A binder for this site on the bacterial IS1 transposase faced a mixed chemical problem: it had to cover exposed hydrophobic side chains while accommodating the many arginines and lysines around them. All structures and binding effects described here were computational predictions, and only experiment could confirm them.

The target sequence was: MPPLAQTLAPARPVDGLELDELCTFVGRRSRKVWLWLALCRRTRQVVAYALGCRSRRTARKLWRRLPPEYRRAWCYTDLWEAYTGVIPWRQHLPAACRGTTIHIERFNATLRARLGRLVRKSLSFSRSVKLLDACINLFLHDYNRTRQPI

The starting design, a three-helix minibinder of 70 residues, was: NDDDEDGEYDDIDAYLNSPAGAEANRTAAAFVAQWEEMRANGRTIDEFLDYVLLWAETGRLYSYEEFMAL

A model of the two together, with the target as the first chain:
């Protein structure tokens, strides 16, 4: 799988990230997998993603996958405690209101609209997190290419 | 905030090393190859997602040429 970082516009020093997670399914409805996303507020590109449980472990995986130029960016999240101790506290902006993560919320809606059929059919498809990961990775590569600043 | 119930897939690497994971690795490689060929020929990501759904319904990994002929 090619690195998602290859699709990114150059980072700027003032760039901020929105981070969020959404639930998916793999195999059966009782076996949930969470998709964690980091989105650049300026470019609207997804700069990193991770699949895993809804825990600090997966938040750390997402953090390690950030391109180095984003490791010092301001990080806007909801008030979810899993980010505590993962995002450096000096750059972590947990949302006081829901509007501070509007861009990733809109992206999550787009993702559900475009990939929802795959997730629903994944009762037959989705014995495999690998197949879900592959489809998400290919989708995000294409999505990011459409969001290149001109 | 209550009830962000965990999705339970704590060790994706353990799954990927199982027999089901090994088959999934081969299928994922086929998806990547199919998309690379489709993209090189100007096809859209939505057409690729239709290919994935066709595989999910039939169990068959069509070649690029077979899929385009349908």

Each variant carried replacements in the binder and was compared with the parent sequence, meaning the best design at that point. Replacements were retained only when the variant improved on it.

Ile45Gln with Asp46Asn made the modelled interaction much weaker. In the parent, these third-helix residues supplied contact with target Phe139 and Asp142 and a salt bridge to target Arg114, respectively. The variant could not be placed reliably, plausibly because the amides sacrificed both hydrophobic surface and charge.

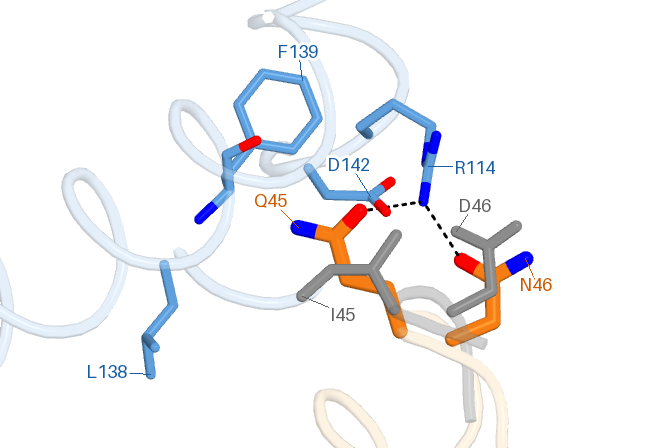
Ile45Gln and Asp46Asn near target Arg114, Phe139 and Asp142, with old side chains gray, new ones orange and target residues blue. In every panel, a dashed line is a polar contact in that particular model; a bond that most other predictions lack is treated as absent in the text.

The pairing of Glu8Thr and Phe48Arg also greatly weakened the predicted interaction, leaving no dependable binding geometry. Binder Glu8 had only grazed target Arg31 and Lys32, whereas Phe48 had rested against target Leu138, probably a poor neighbour for a charged group.

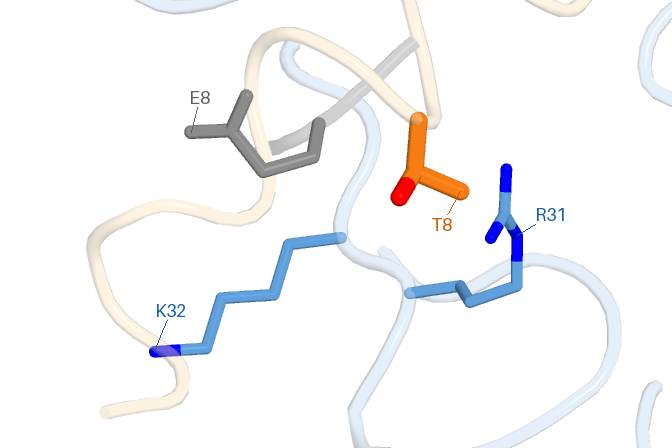
Glu8Thr, superimposed on the parent pose, beside target Arg31 and Lys32.

With Val52Lys and Leu53Tyr, the modelled interaction became far weaker and the binder's position uncertain. Binder Val52 had occupied a patch formed by target Leu118, Phe125 and Cys135, with Leu53 alongside against target Arg117, Leu118 and Lys121. Burying lysine in that nonpolar patch was probably costly.

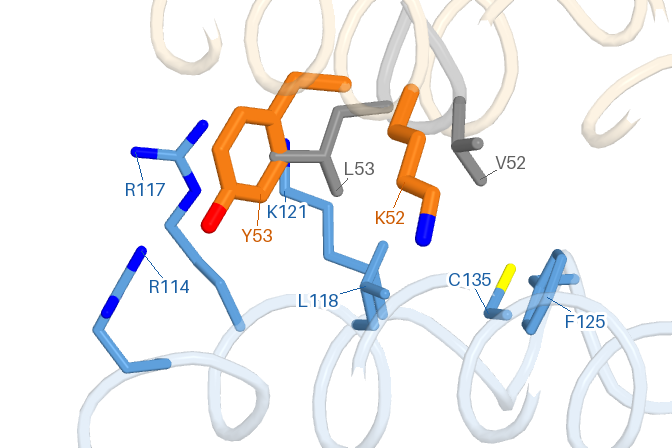
Val52Lys and Leu53Tyr, superimposed on the parent pose, near target Leu118, Phe125 and Cys135.

Asp4Glu and Trp55Tyr left the predicted interaction essentially unchanged. Binder Glu4 gained a backbone hydrogen bond to target Arg57, although Asp10 lost its salt bridge there. In the third helix, tryptophan had covered target Phe125 and Leu131, while the smaller tyrosine only brushed Leu131. Gains and losses may have cancelled.

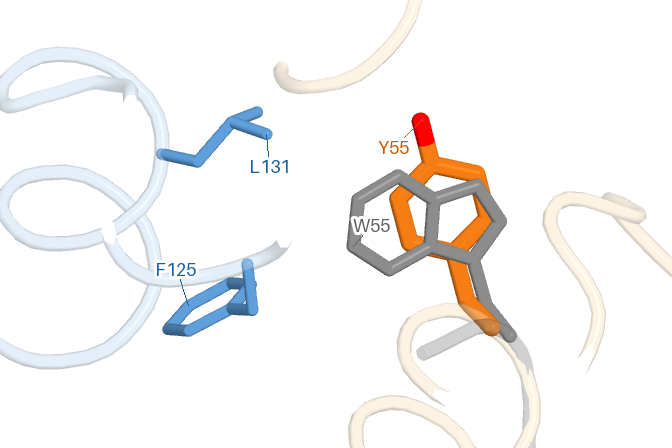
Trp55Tyr beside target Phe125 and Leu131.

Asp2Glu together with Asp6Glu strengthened the modelled interaction, and this variant became the parent sequence. Position 2 made no lasting contact, but the longer Glu6 in the first helix lay against target Arg57 and formed a salt bridge. Its extra reach may have outweighed the contacts that binder Asp10, Ile12 and Tyr15 lost as the pose shifted.

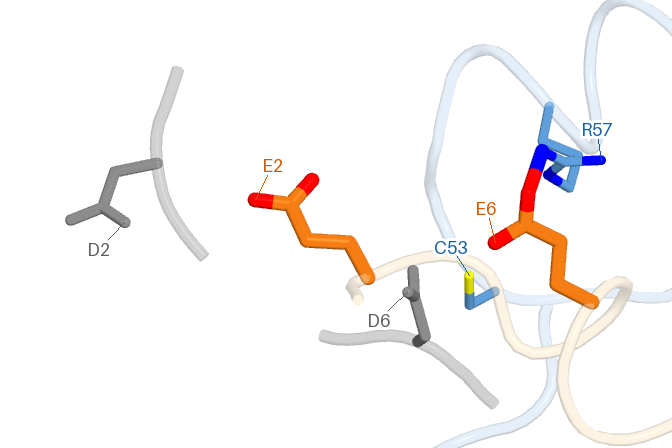
Asp2Glu and Asp6Glu with target Cys53 and Arg57, the old binder superimposed on the new pose.

Combining Val32Ala with Trp55Tyr gave a weaker predicted interaction. Binder Val32, in the second helix, had contacted target Met1 and Leu138; alanine scarcely reached Leu138, and Tyr55 again only skimmed target Leu131. The salt bridge to target Arg57 passed from binder Glu6 back to Asp10. Neither replacement could be blamed alone.

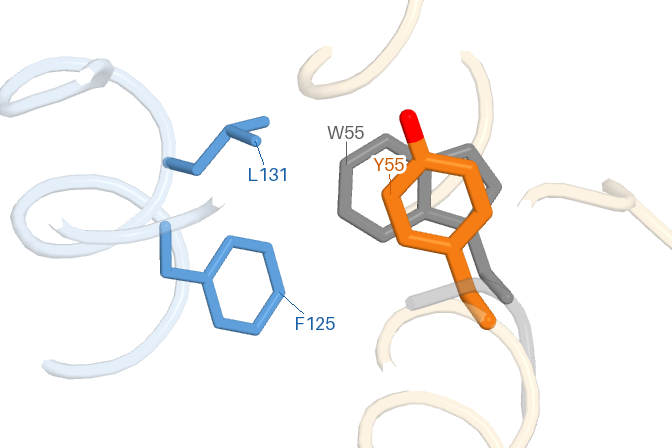
Trp55Tyr with target Phe125 and Leu131.

Gly21Asp with Val32Ala produced a stronger modelled interaction, and both were carried forward. The binder's loop residue Asp21 lightly touched target Ser128, while Ala32 again gave up packing. The binder moved, bringing Glu8 against target Cys53 but separating Glu6 from target Arg57 and Phe31 from target Leu131. These contacts did not readily explain the gain.

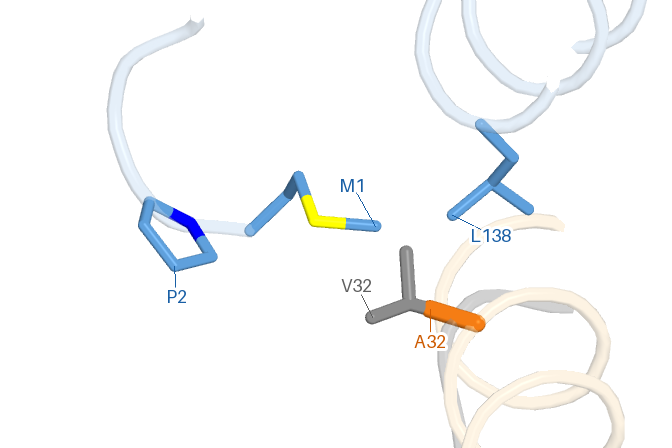
Val32Ala near target Met1, Pro2 and Leu138.

After Leu16Arg and Leu49Pro, the predicted interaction was far weaker, with no reliable arrangement of the complex. The leucines had covered target Val129 and the target's Leu115 and Leu118, respectively. Proline probably disrupted the third helix, and arginine brought positive charge to a hydrophobic contact.

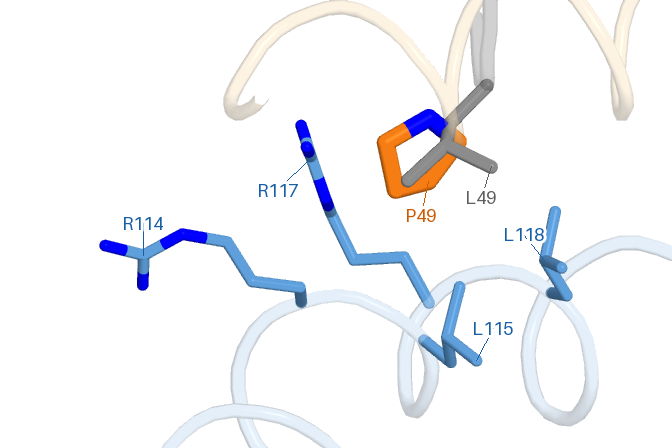
Leu49Pro near target Leu115 and Leu118.

Ser18Ile and Leu53Asn made no appreciable difference to the modelled interaction. Loop position 18 lost a backbone hydrogen bond to target Lys130, and Asn53 kept only marginal contact with target Arg117 and Leu118. A new salt bridge between binder Glu23 and target Arg127 may have compensated.

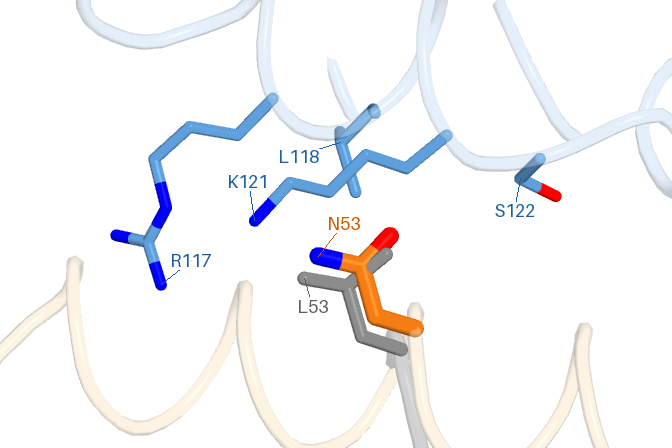
Leu53Asn beside target Arg117, Leu118 and Lys121.

Glu5Leu and Ala28Val strengthened the predicted interaction and entered the parent sequence. Where Glu5 had lacked a stable partner, Leu5 lay against target Arg31, which also gained a salt bridge from binder Glu8. In the second helix, Val28 turned glancing contacts into packing against target Lys130, Leu131 and Ala134. Added nonpolar contact, including with the aliphatic stems of basic residues, plausibly outweighed the contacts lost at target Lys121.

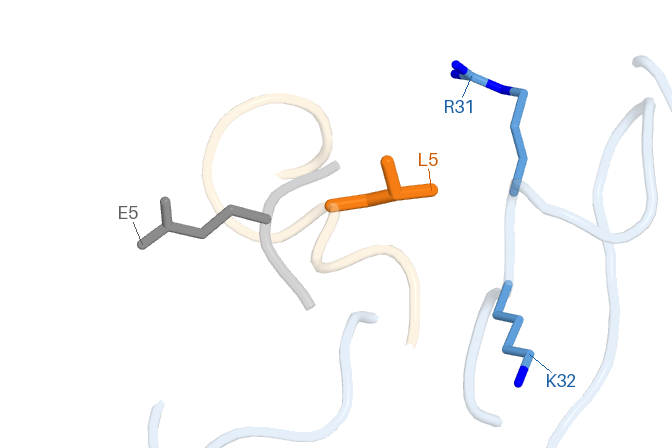
Glu5Leu beside target Arg31 and Lys32.

With Trp35Tyr and Trp55Tyr, the modelled interaction grew stronger, and both were kept. Binder Trp35 had contacted target Leu138 and Asp142. Tyrosine preserved these contacts, added target Pro2 and His141, and hydrogen-bonded to His141 and the Asp142 backbone. Tyr55 loosened contact with target Leu131 and had accompanied no earlier gain, so position 35 was the likelier source of the improvement.

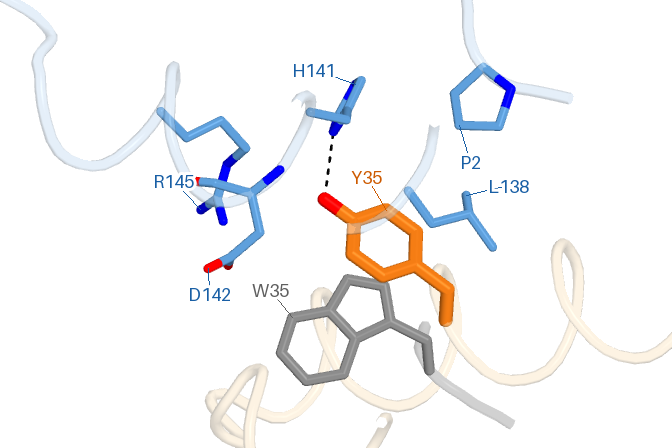
Trp35Tyr among target Pro2, Leu138, His141 and Asp142.

Leu5Trp combined with Phe48Val sharply weakened the predicted interaction. Position 5 lost its hold on target Arg31 and Lys32, and position 48 no longer reached target Leu138. Tryptophan may have been too bulky and valine too short, although their effects were not separated.

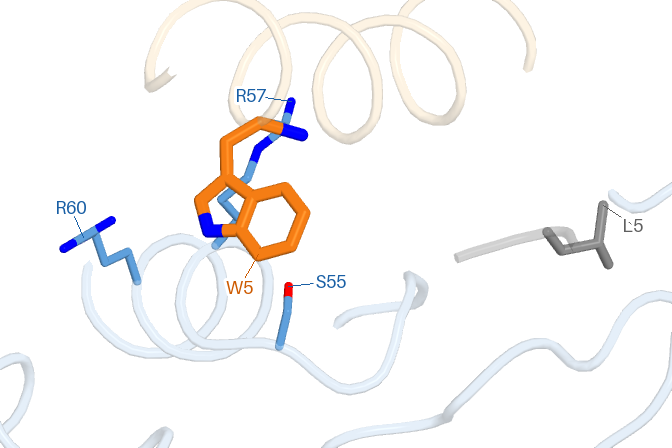
Leu5Trp with target Ser55, Arg57 and Arg60, the old binder superimposed on the new pose.

The variant bearing Leu16Ala and Ile45His had a much weaker modelled interaction and no trustworthy pose. Binder Leu16 had contacted target Val129, Lys130 and Asp133, a span that alanine was unlikely to cover. Histidine, like glutamine earlier, probably suited target Phe139 less well than isoleucine did.

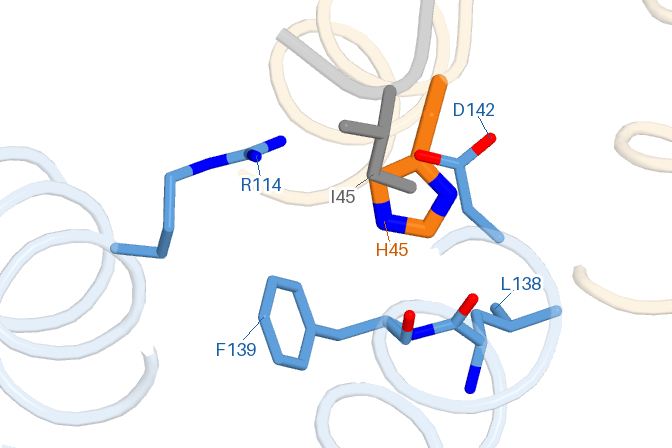
Ile45His near target Phe139 and Asp142.

Ala24Asp and the reversion Tyr35Trp weakened the computed interaction considerably. In the second helix, position 24 exchanged packing against target Lys130 for a hydrogen bond to target Ser128. Trp35 lacked the tyrosine's hydrogen bonds and its contacts with target Pro2 and His141, consistent with a preference for tyrosine, though Asp24 may have contributed.

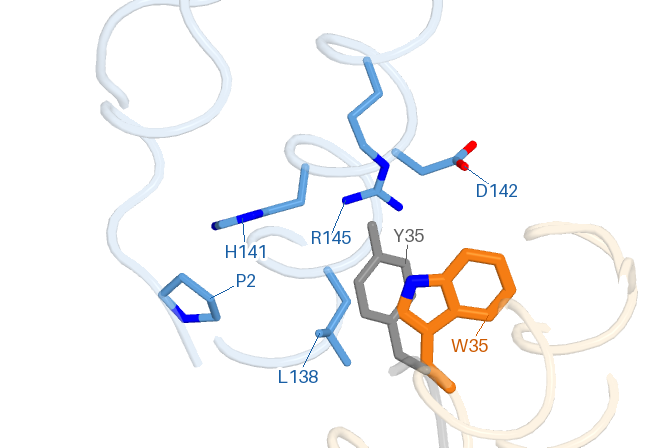
Tyr35Trp among target Pro2, Leu138, His141 and Asp142.

Introducing Asp11Lys and Ala20Tyr left the modelled interaction far weaker. The charge reversal removed a first-helix salt bridge to target Arg57, and loop position 20 lost its backbone hydrogen bond to target Lys130. Binder Asp13 also lost its salt bridge to target Arg65, suggesting that lysine was unwelcome beside this basic surface.

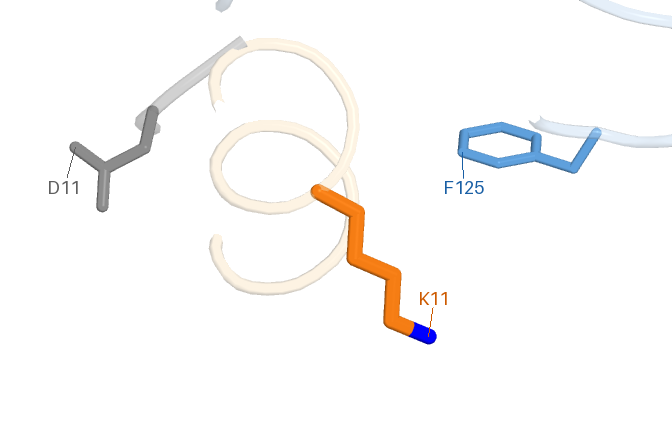
Asp11Lys with target Phe125, the old binder superimposed on the new pose.

For Tyr9Glu with Ala56Leu, the predicted strength stayed about level. Position 9 released target Val33, but binder Ile12 took up that contact, and Leu56 reached target Leu123 where alanine had had no steady partner. This new packing may have offset the loss of salt bridges to target Arg31 and Arg65.

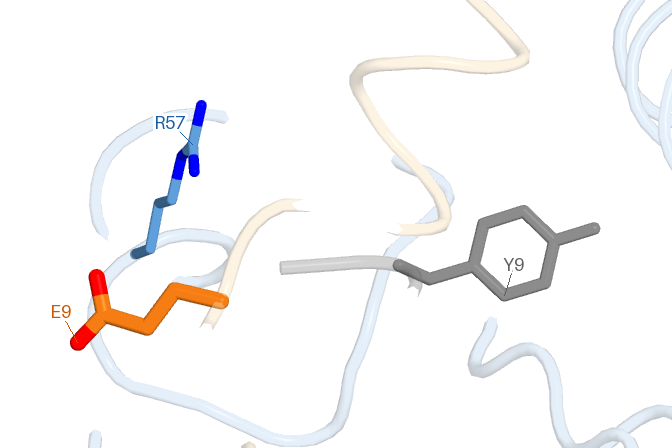
Tyr9Glu with target Arg57, the old binder superimposed on the new pose.

Asp3Val and Asp21His caused a large drop in the modelled interaction strength. Both loop aspartates had made only faint contacts, Asp3 with target Ser30 and Arg31 and Asp21 with target Lys130, so local changes explained little. Removing negative charge may have reduced attraction to the basic target, and binder Asp13 lost its salt bridge to target Lys61 as the pose moved.

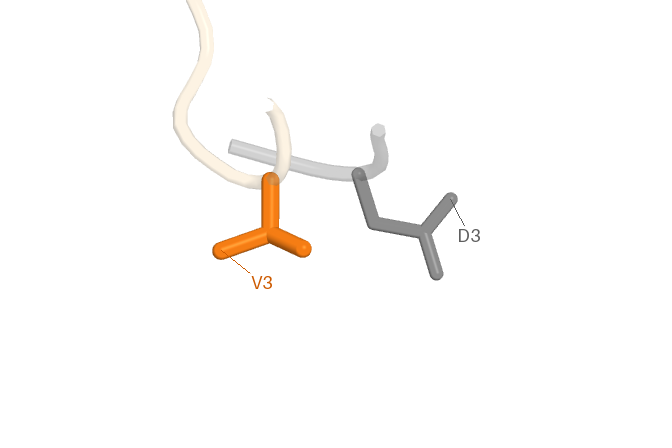
Asp3Val, the old binder superimposed on the new pose, with no target residue near enough to draw.

Val52Phe and Leu53Phe made the predicted interaction weaker. Phe52 added target Phe125 to its contacts with Leu118 and Cys135, while Phe53 kept target Leu118 but lost Arg117. Binder Tyr9 and Phe31 parted from target Val33 and Cys135, respectively, so the larger rings may have disturbed the fit elsewhere.

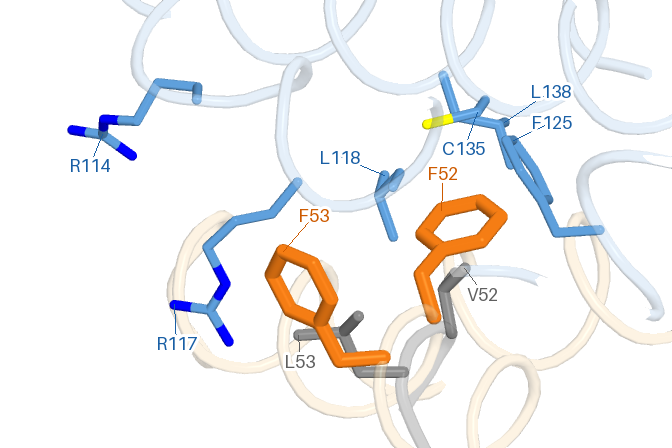
Val52Phe and Leu53Phe near target Arg117, Leu118, Phe125 and Cys135.

The best design thus carried Asp2Glu, Glu5Leu, Asp6Glu, Gly21Asp, Ala28Val, Val32Ala, Trp35Tyr and Trp55Tyr. Its interface was predicted with confidence, and its modelled interaction was far stronger than that of the starting design.

Its sequence was: NEDDLEGEYDDIDAYLNSPADAEANRTVAAFAAQYEEMRANGRTIDEFLDYVLLYAETGRLYSYEEFMAL

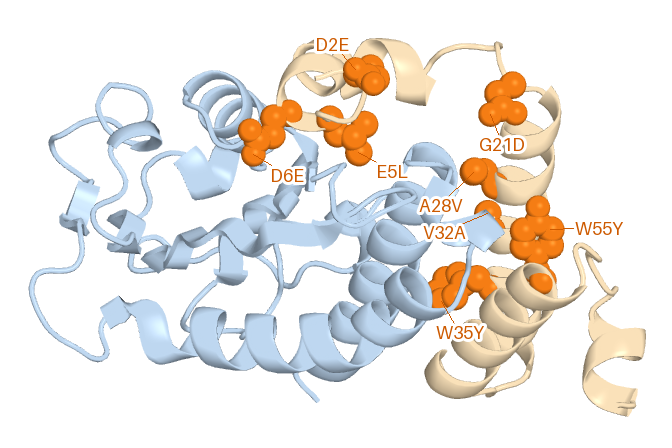
The final complex, with the target pale blue, the binder pale orange and side chains differing from the start as orange spheres.

Overall, the predictions favored a hydrophobic third helix, with binder Ile45, Phe48, Leu49 and Val52 meeting target Phe139, Leu138, Leu115 and Leu118, respectively. They also favored aliphatic side chains at binder positions 5, 16 and 28, and a tyrosine at 35 able both to pack and to hydrogen-bond near target His141. Around these, acidic binder residues at 8, 11, 13, 46 and 50 paired with target Arg31, Arg57, Lys61 and Arg65, Arg114 and Arg117.

Because replacements came in pairs, individual preferences remained inferences. The predictions nevertheless argued against polar residues or proline in the central hydrophobic positions, shortened side chains at 16 or 48, added bulk at 5 or at 52 and 53 together, and loss of negative charge at 11 or in the acidic loops.